The target is the NlpC/P60 domain of the probable endopeptidase YafL from Escherichia coli.

Target sequence: HNITEVAIHRLEQQLGKPYVWGGTRPDKGFDCSGLVFYAYNKILEAKLPRTANEMYHYRRATIVANNDLRRGDLLFFHIHSREIADHMGVYLGDGQFIESPRTGETIRISRLAEPFWQDHFLGARRIL

Starting minibinder: MSESMREILRREIRFYKIERENILEVIKELEEEGETGSAEYKDALAHLDYVKKQIQMNEFILNQ

Here is the predicted structure of the unmutated complex.
């Protein structure tokens, strides 16, 4: 079904837009979870919660094994904390994911195989 | 400390200050909506504390 591709299309339209903490709007920019909140909650009946850590622990989402990633899966990371999901992105396939990274940078496609992302990876969740 | 490192610190401070103002705006909006018990509000407060500490630390290093 194409619900996943609708969500990914909405995400890809935001490439190059600025990271803005607290942002959930295309005209201003997005933080990491704000990007996903914007793209997914237009589509979902049961809406995702606002923060990355809430999404990581969201009980309606399926835990996804690292070898079973599919387009649209949510990827979670611990950047500043060892225990809290404080960053996230969306898997695009072929080892790539889209993310809004940090203040001063723009929404971009990153590779999950890079050591930085591997070292901080917490896990994946599927809601679509 | 090299001038290129000083430039990095100045850029980090500028970005943290921008982030601080964005966090304060979110906090204000959540308070006006009565959402002070939400996870988003608690996250904003914790992140505000983190950002303030980063600004303080980076300004201290820059002034050495």
């Amino acid at each position: 079904h194409n619900i996943t591709e609708v969500a990914i299309h909405r995400l890809e339209q935001q490439l190059g837009k600025p990271y803005v903490w607290g942002g959930t709007r295309p005209d201003k920019g997005f933080d990491c979870s704000g990007l996903v909140f914007y793209a997914y909650n237009k589509i979902l009946e049961a809406k995702l919660p606002r923060t990355a850590n809430e999404m990581y622990h969201y009980r309606r989402a399926t835990i996804v094994a690292n070898n079973d990633l599919r387009r649209g899966d949510l990827l979670f990371f611990h950047i500043h904390s060892r225990e809290i999901a404080d960053h996230m992105g969306v898997y695009l396939g072929d080892g790539q994911f889209i993310e809004s990274p940090r203040t001063g940078e723009t929404i971009r496609i990153s590779r999950l195989a890079e050591p930085f992302w591997q070292d901080h990876f917490l896990g994946a969740r599927r809601i679509l | 400390m090299s001038e290129s490192m000083r430039e990095i610190l100045r850029r980090e401070i500028r970005f943290y200050k921008i982030e601080r103002e964005n966090i304060l705006e979110v906090i204000k909006e959540l308070e006006e909506e009565g959402e002070t018990g939400s996870a988003e509000y608690k996250d904003a407060l914790a992140h505000l504390d983190y950002v303030k500490k980063q600004i303080q630390m980076n300004e201290f290093i820059l002034n050495q």

Every binding verdict here, like every structure, comes from prediction rather than measurement.

## Mutant 1

The binder's first swaps are phenylalanine 15 to serine and asparagine 22 to tryptophan, both in helix 1. Phe15 rests against target Thr103 and Gly104, while Asn22 grazes target Val20 and Trp21. The prediction for this pair is strongly unfavorable. No reliable bound structure emerges, and either swap could be responsible.

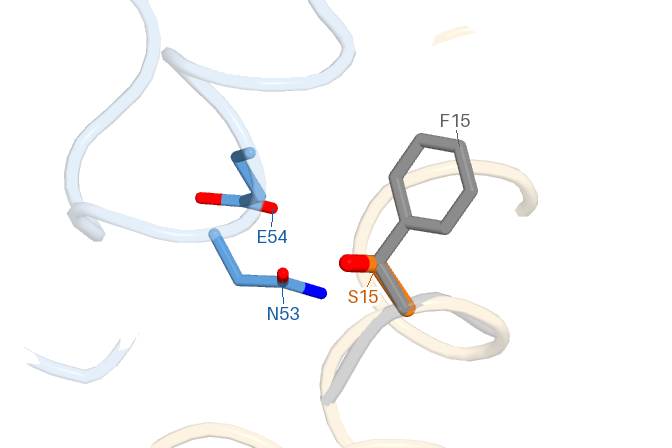
Phenylalanine 15 to serine, with the old binder overlaid on the new pose: old side chain gray, new one orange, target Asn53 and Glu54 blue. Each close-up shows one of several predicted models, with close polar atoms joined by dashes; the text goes by what most predictions agree on, which may be fewer bonds.

## Mutant 2

Again from the start, the swaps are phenylalanine 15 to asparagine and, in helix 2, aspartate 43 to leucine. Asp43 only brushes target Trp21 and Thr51. Carrying both, the binder is predicted to attach far more firmly, and this becomes the working design. Asn15 keeps the target Thr103 contact, and Leu43 settles against Trp21 and Thr51. Leucine probably suits the tryptophan ring better than a carboxylate does, though neither swap is tested alone.

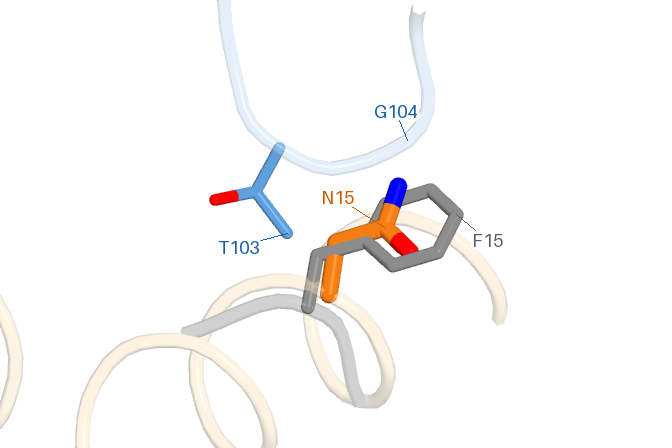
Phenylalanine 15 to asparagine, beside target Thr103 and Gly104.

## Mutant 3

Next come asparagine 15 to histidine and histidine 47 to tryptophan. Asn15 touches target Thr103, and His47, in helix 2, leans on target Trp21. With these swaps, predicted binding weakens sharply. The binder has no dependable placement, perhaps because tryptophan is too bulky at 47.

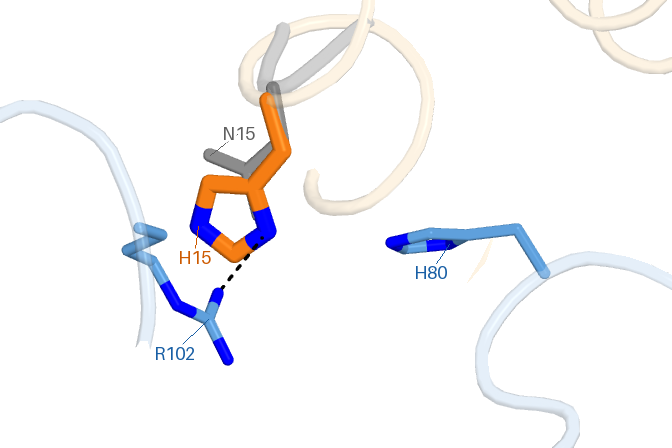
Asparagine 15 to histidine, old binder overlaid on the new pose, with target His80 and Arg102.

## Mutant 4

Asparagine 15 to histidine is now paired with glutamate 40 to glutamine. Glu40, in helix 2, forms a salt bridge with target Arg50. The computed effect is about neutral, so neither is kept. His15 reaches target Thr103 and Gly104, while Gln40 trades Arg50 for target Thr51. The salt bridge looks dispensable, and the tolerance of His15 points to Trp47 as the previous mutant's problem.

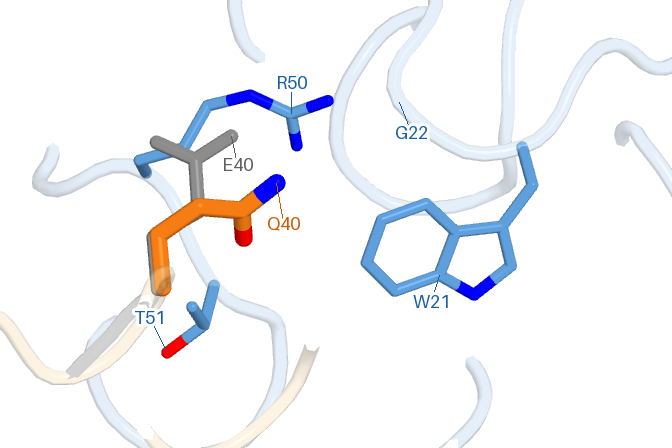
Glutamate 40 to glutamine, with target Trp21, Gly22, Arg50 and Thr51.

## Mutant 5

Glutamate 40 to leucine replaces the same salt-bridging residue, and valine 51 to alanine trims one with no stable target contact. Carrying these, the binder is expected to hold slightly more firmly, and both join the working design. Leu40 lies against target Trp21, Arg50 and Thr51, binder His47 gains a hydrogen bond to Trp21, and Ala51 stays off the interface. Extra nonpolar cover for Trp21 plausibly outweighs the lost charge pair.

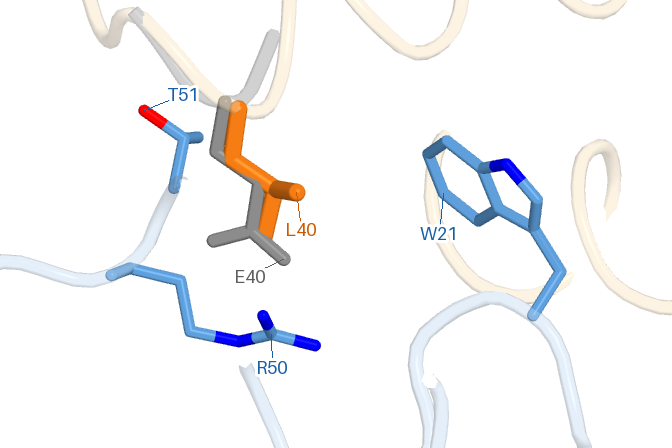
Glutamate 40 to leucine, with target Trp21, Arg50 and Thr51.

## Mutant 6

This one combines serine 4 to lysine, off the interface, with histidine 47 to serine, which replaces the residue hydrogen-bonded to target Trp21. With the pair, predicted binding improves slightly, and both are carried forward. Ser47 still touches Trp21 without the bond, Lys4 makes no lasting contact, and binder Tyr50 now meets target His80. A smaller residue at 47 may let helix 2 sit more snugly.

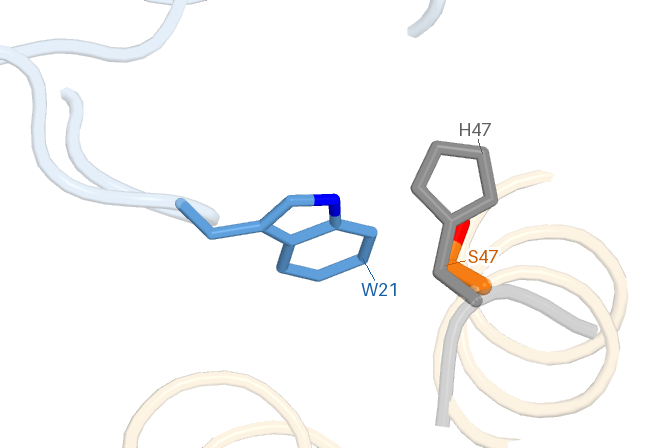
Histidine 47 to serine, beside target Trp21.

## Mutant 7

The swaps are glutamate 19 to tryptophan and alanine 39 to lysine. Glu19, in helix 1, touches target Trp21 and hydrogen-bonds to target Thr103; Ala39, in helix 2, sits against target Glu54. The modelled result is heavily unfavorable. No convincing complex forms, possibly because the larger side chains crowd the interface.

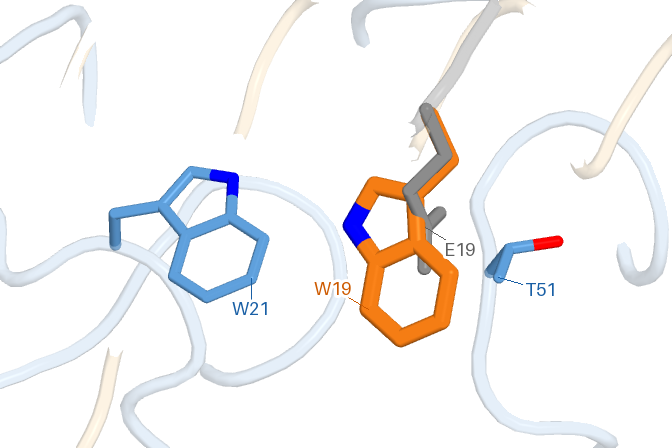
Glutamate 19 to tryptophan, old binder overlaid on the new pose, with target Trp21 and Thr51.

## Mutant 8

Here isoleucine 8 to phenylalanine accompanies alanine 39 to asparagine. Of the old residues, only Ala39 consistently touches the target, at Glu54. Carrying both, the binder is predicted to attach about as firmly, and the working design stands. Asn39 adds a hydrogen bond to Glu54, Phe8 stays unengaged, and binder Tyr50 loses target His80. The gain and loss may cancel.

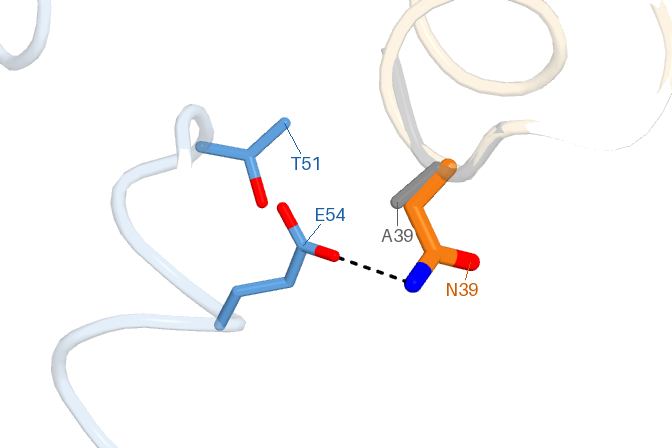
Alanine 39 to asparagine, with target Thr51 and Glu54.

## Mutant 9

Leucine 43 to glutamate comes with lysine 52 to arginine. Leu43 contacts target Trp21 and Thr51, while Lys52 has no regular partner there. With these swaps, predicted binding holds steady, and neither is adopted. Glu43 keeps only Thr51, and Arg52 adds no contact. The contacts don't explain why losing Trp21 costs so little, but leucine appears not to be essential here.

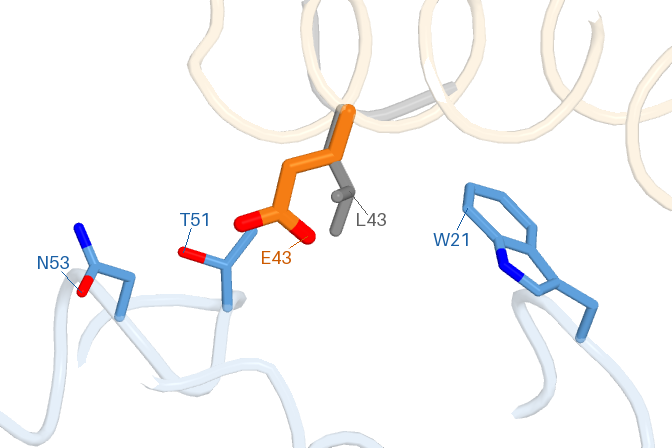
Leucine 43 to glutamate, with target Trp21, Thr51 and Asn53.

## Mutant 10

Glutamate 19 to methionine and leucine 43 to aspartate alter two neighbors of target Trp21, which also touch target Thr103 and Thr51, respectively. The pair is computed to be very unfavorable. The binder shifts pose: Met19 lands on target Leu15, while Asp43 hydrogen-bonds to target Thr106 and pairs with target Arg108, close to the like-charged Glu105. Changing both helices around Trp21 may undermine the original fit.

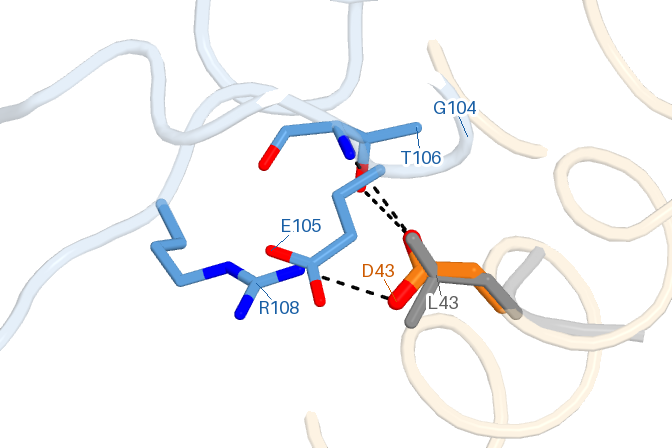
Leucine 43 to aspartate, old binder overlaid on the new pose, with target Gly104, Glu105, Thr106 and Arg108.

## Mutant 11

In helix 2, the swaps are alanine 39 to histidine and alanine 44 to phenylalanine. The alanines touch target Glu54 and Trp21, respectively. Carrying the two rings, the binder is expected to attach far less firmly. Its placement becomes uncertain. Since position 39 accepts asparagine, the likelier cause is Phe44 taking space that Trp21 needs.

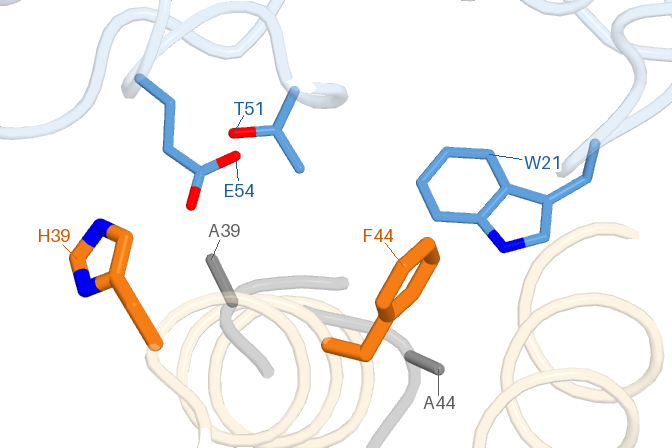
Alanine 39 to histidine and alanine 44 to phenylalanine, with target Trp21, Thr51 and Glu54.

## Mutant 12

Alanine 39 to leucine, facing target Glu54, is combined with serine 47 to valine, facing target Trp21. With both, modelled binding weakens greatly. There is no trustworthy pose to inspect. Branched valine may fit poorly in the helix beside Trp21, but Leu39 cannot be cleared.

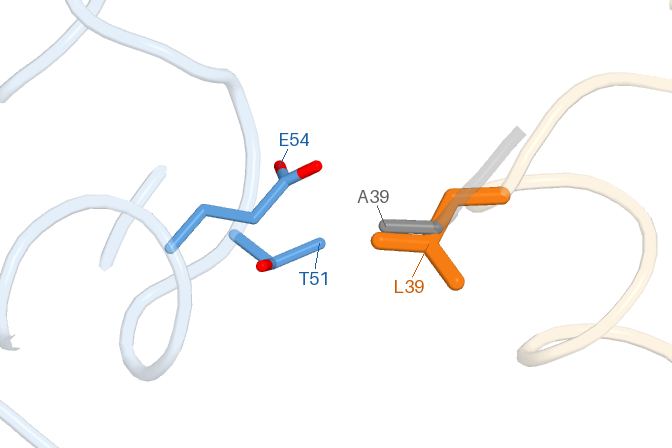
Alanine 39 to leucine, with target Thr51 and Glu54.

## Mutant 13

The next pair is tyrosine 16 to glutamate and leucine 40 to glutamine. Tyr16 skims target Arg102, and Leu40 spans target Trp21, Arg50 and Thr51. The predicted effect is unfavorable. Gln40 retains Arg50 and Thr51 but lets go of Trp21, Glu16 has no stable contact, and binder Tyr50 leaves target His80. Reduced nonpolar packing is a reasonable explanation, although Glu16 may contribute.

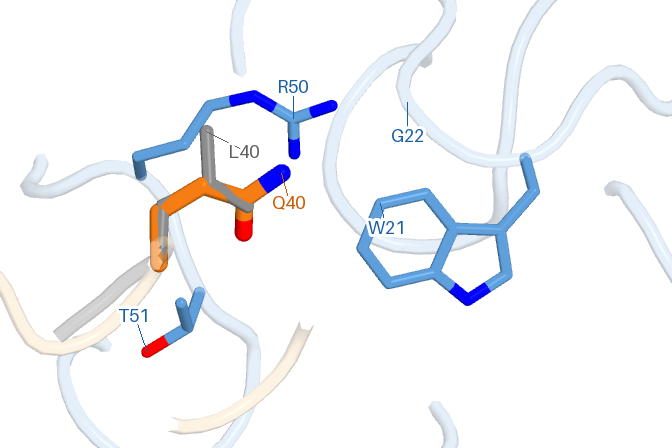
Leucine 40 to glutamine, with target Trp21, Gly22, Arg50 and Thr51.

## Mutant 14

Alanine 39 to glutamate changes the residue beside target Glu54, and glutamate 59 to lysine reverses a charge outside the interface. Carrying these, the binder is predicted to hold about equally well, so the working design is unchanged. Glu39 still touches Glu54 despite the matching charge, and Lys59 stays clear. Perhaps position 39 is exposed enough for water to soften the repulsion.

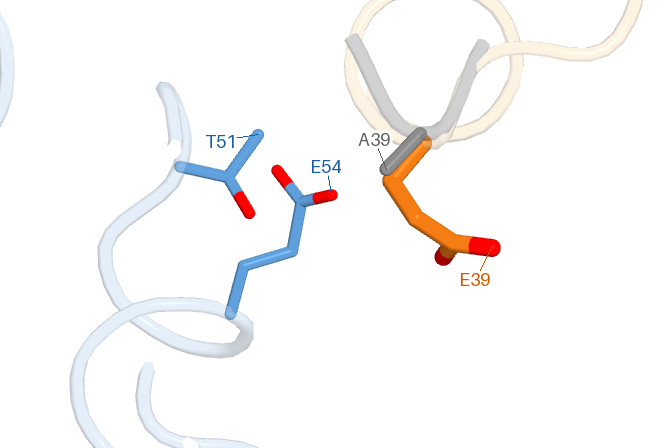
Alanine 39 to glutamate, with target Thr51 and Glu54.

## Mutant 15

Glutamate 19 to methionine returns, this time with aspartate 49 to asparagine. Glu19 bridges target Trp21 and Thr103, whereas Asp49 has no steady target partner. With this pair, computed binding stays level, and neither is retained. Met19 keeps Trp21 but loses Thr103, and Asn49 remains uninvolved. The hydrogen bond therefore seems optional, and mutant 10 probably suffers from Asp43, alone or combined with Met19.

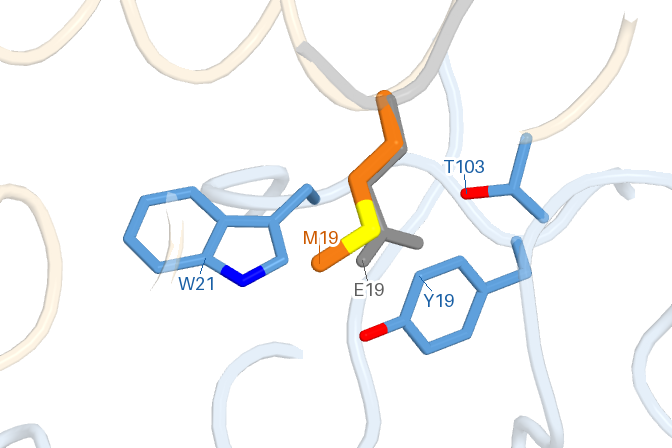
Glutamate 19 to methionine, with target Tyr19, Trp21 and Thr103.

## Mutant 16

The swaps are leucine 40 to aspartate and tyrosine 50 to aspartate. Leu40 covers target Trp21, Arg50 and Thr51, and Tyr50 rests on target His80. The prediction is severely unfavorable. No well-defined complex results. Short, charged aspartates likely replace neither packing surface, and they may also destabilize helix 2.

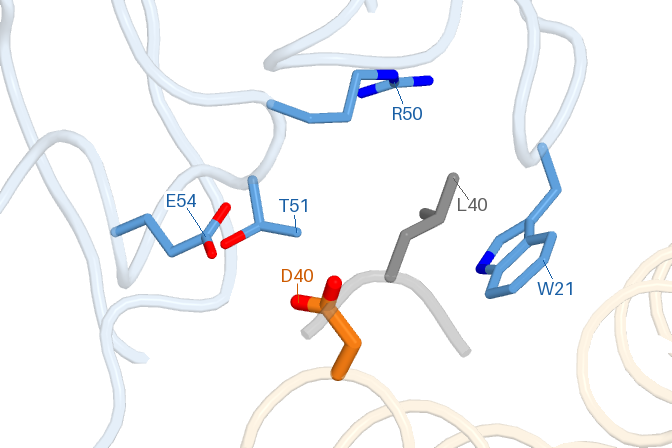
Leucine 40 to aspartate, with target Trp21, Arg50, Thr51 and Glu54.

## Mutant 17

Leucine 40 to phenylalanine revisits that patch around target Trp21, alongside glutamine 56 to lysine, outside the interface. Carrying both, the binder is expected to attach with similar firmness, and the working design stays as it is. Phe40 touches the same target residues as leucine, while Lys56 finds no partner. Position 40 seems to accept either an aliphatic or an aromatic hydrophobe.

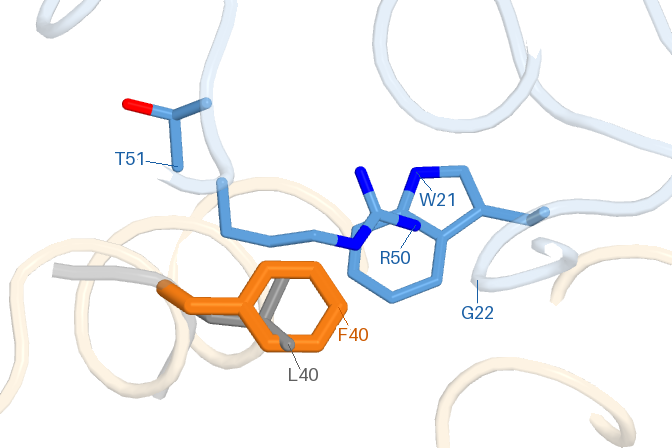
Leucine 40 to phenylalanine, with target Trp21, Gly22, Arg50 and Thr51.

## Mutant 18

Helix 1 receives glutamate 12 to glutamine and glutamate 19 to leucine. Glu12 forms a salt bridge with target Arg102, and Glu19 contacts target Trp21 and Thr103. With these swaps, predicted binding drops steeply. No credible pose remains. Because methionine is tolerated at 19, the lost salt bridge, leucine's branched shape or the removal of both polar links together could be responsible.

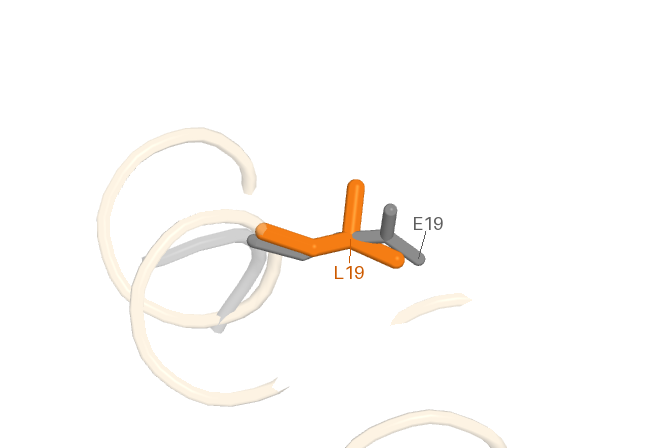
Glutamate 19 to leucine, old binder overlaid on the new pose, with no target residue near enough to draw.

## What the predictions favor

The best design overall is mutant 6, predicted to bind far better than the start. It carries Lys4, Asn15, Leu40, Leu43, Ser47 and Ala51.

Final sequence: MSEKMREILRREIRNYKIERENILEVIKELEEEGETGSALYKLALASLDYAKKQIQMNEFILNQ

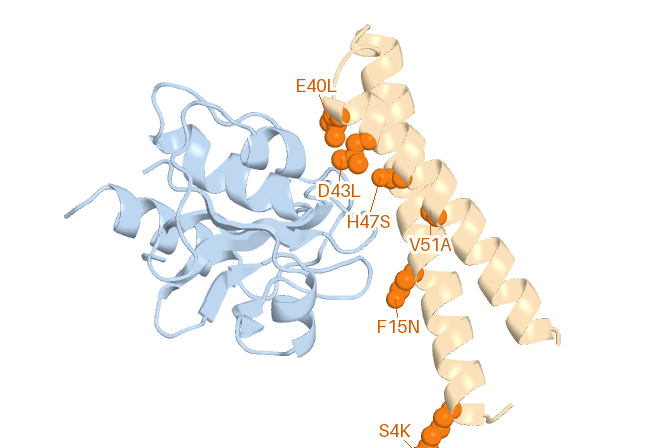
The final complex, with the target pale blue, the binder pale orange and side chains that differ from the start as orange spheres.

The predictions favor a binder that surrounds the target's loop residue Trp21 with both helices: Glu19, Ile23 and Val26 from the first, and Leu40, Leu43, Ala44 and Ser47 from the second. Position 40 does best with a sizeable hydrophobe, leucine or phenylalanine. Longer side chains suit 43 (leucine or glutamate) and 19 (glutamate or methionine), while small ones are favored at 44 and 47.

Around that core, binder Glu12 pairs with target Arg102, binder Asn15, Ile18 and Glu19 meet target Thr103, and binder Tyr50 touches target His80. Binder position 39, beside target Glu54, accepts alanine, asparagine or glutamate.

The models argue against large aromatic rings at 19, 44 or 47, valine at 47, aspartate at 40 or 43, and removing Glu12 and Glu19 together. Since every mutant carries two swaps, these position-by-position preferences remain inferences.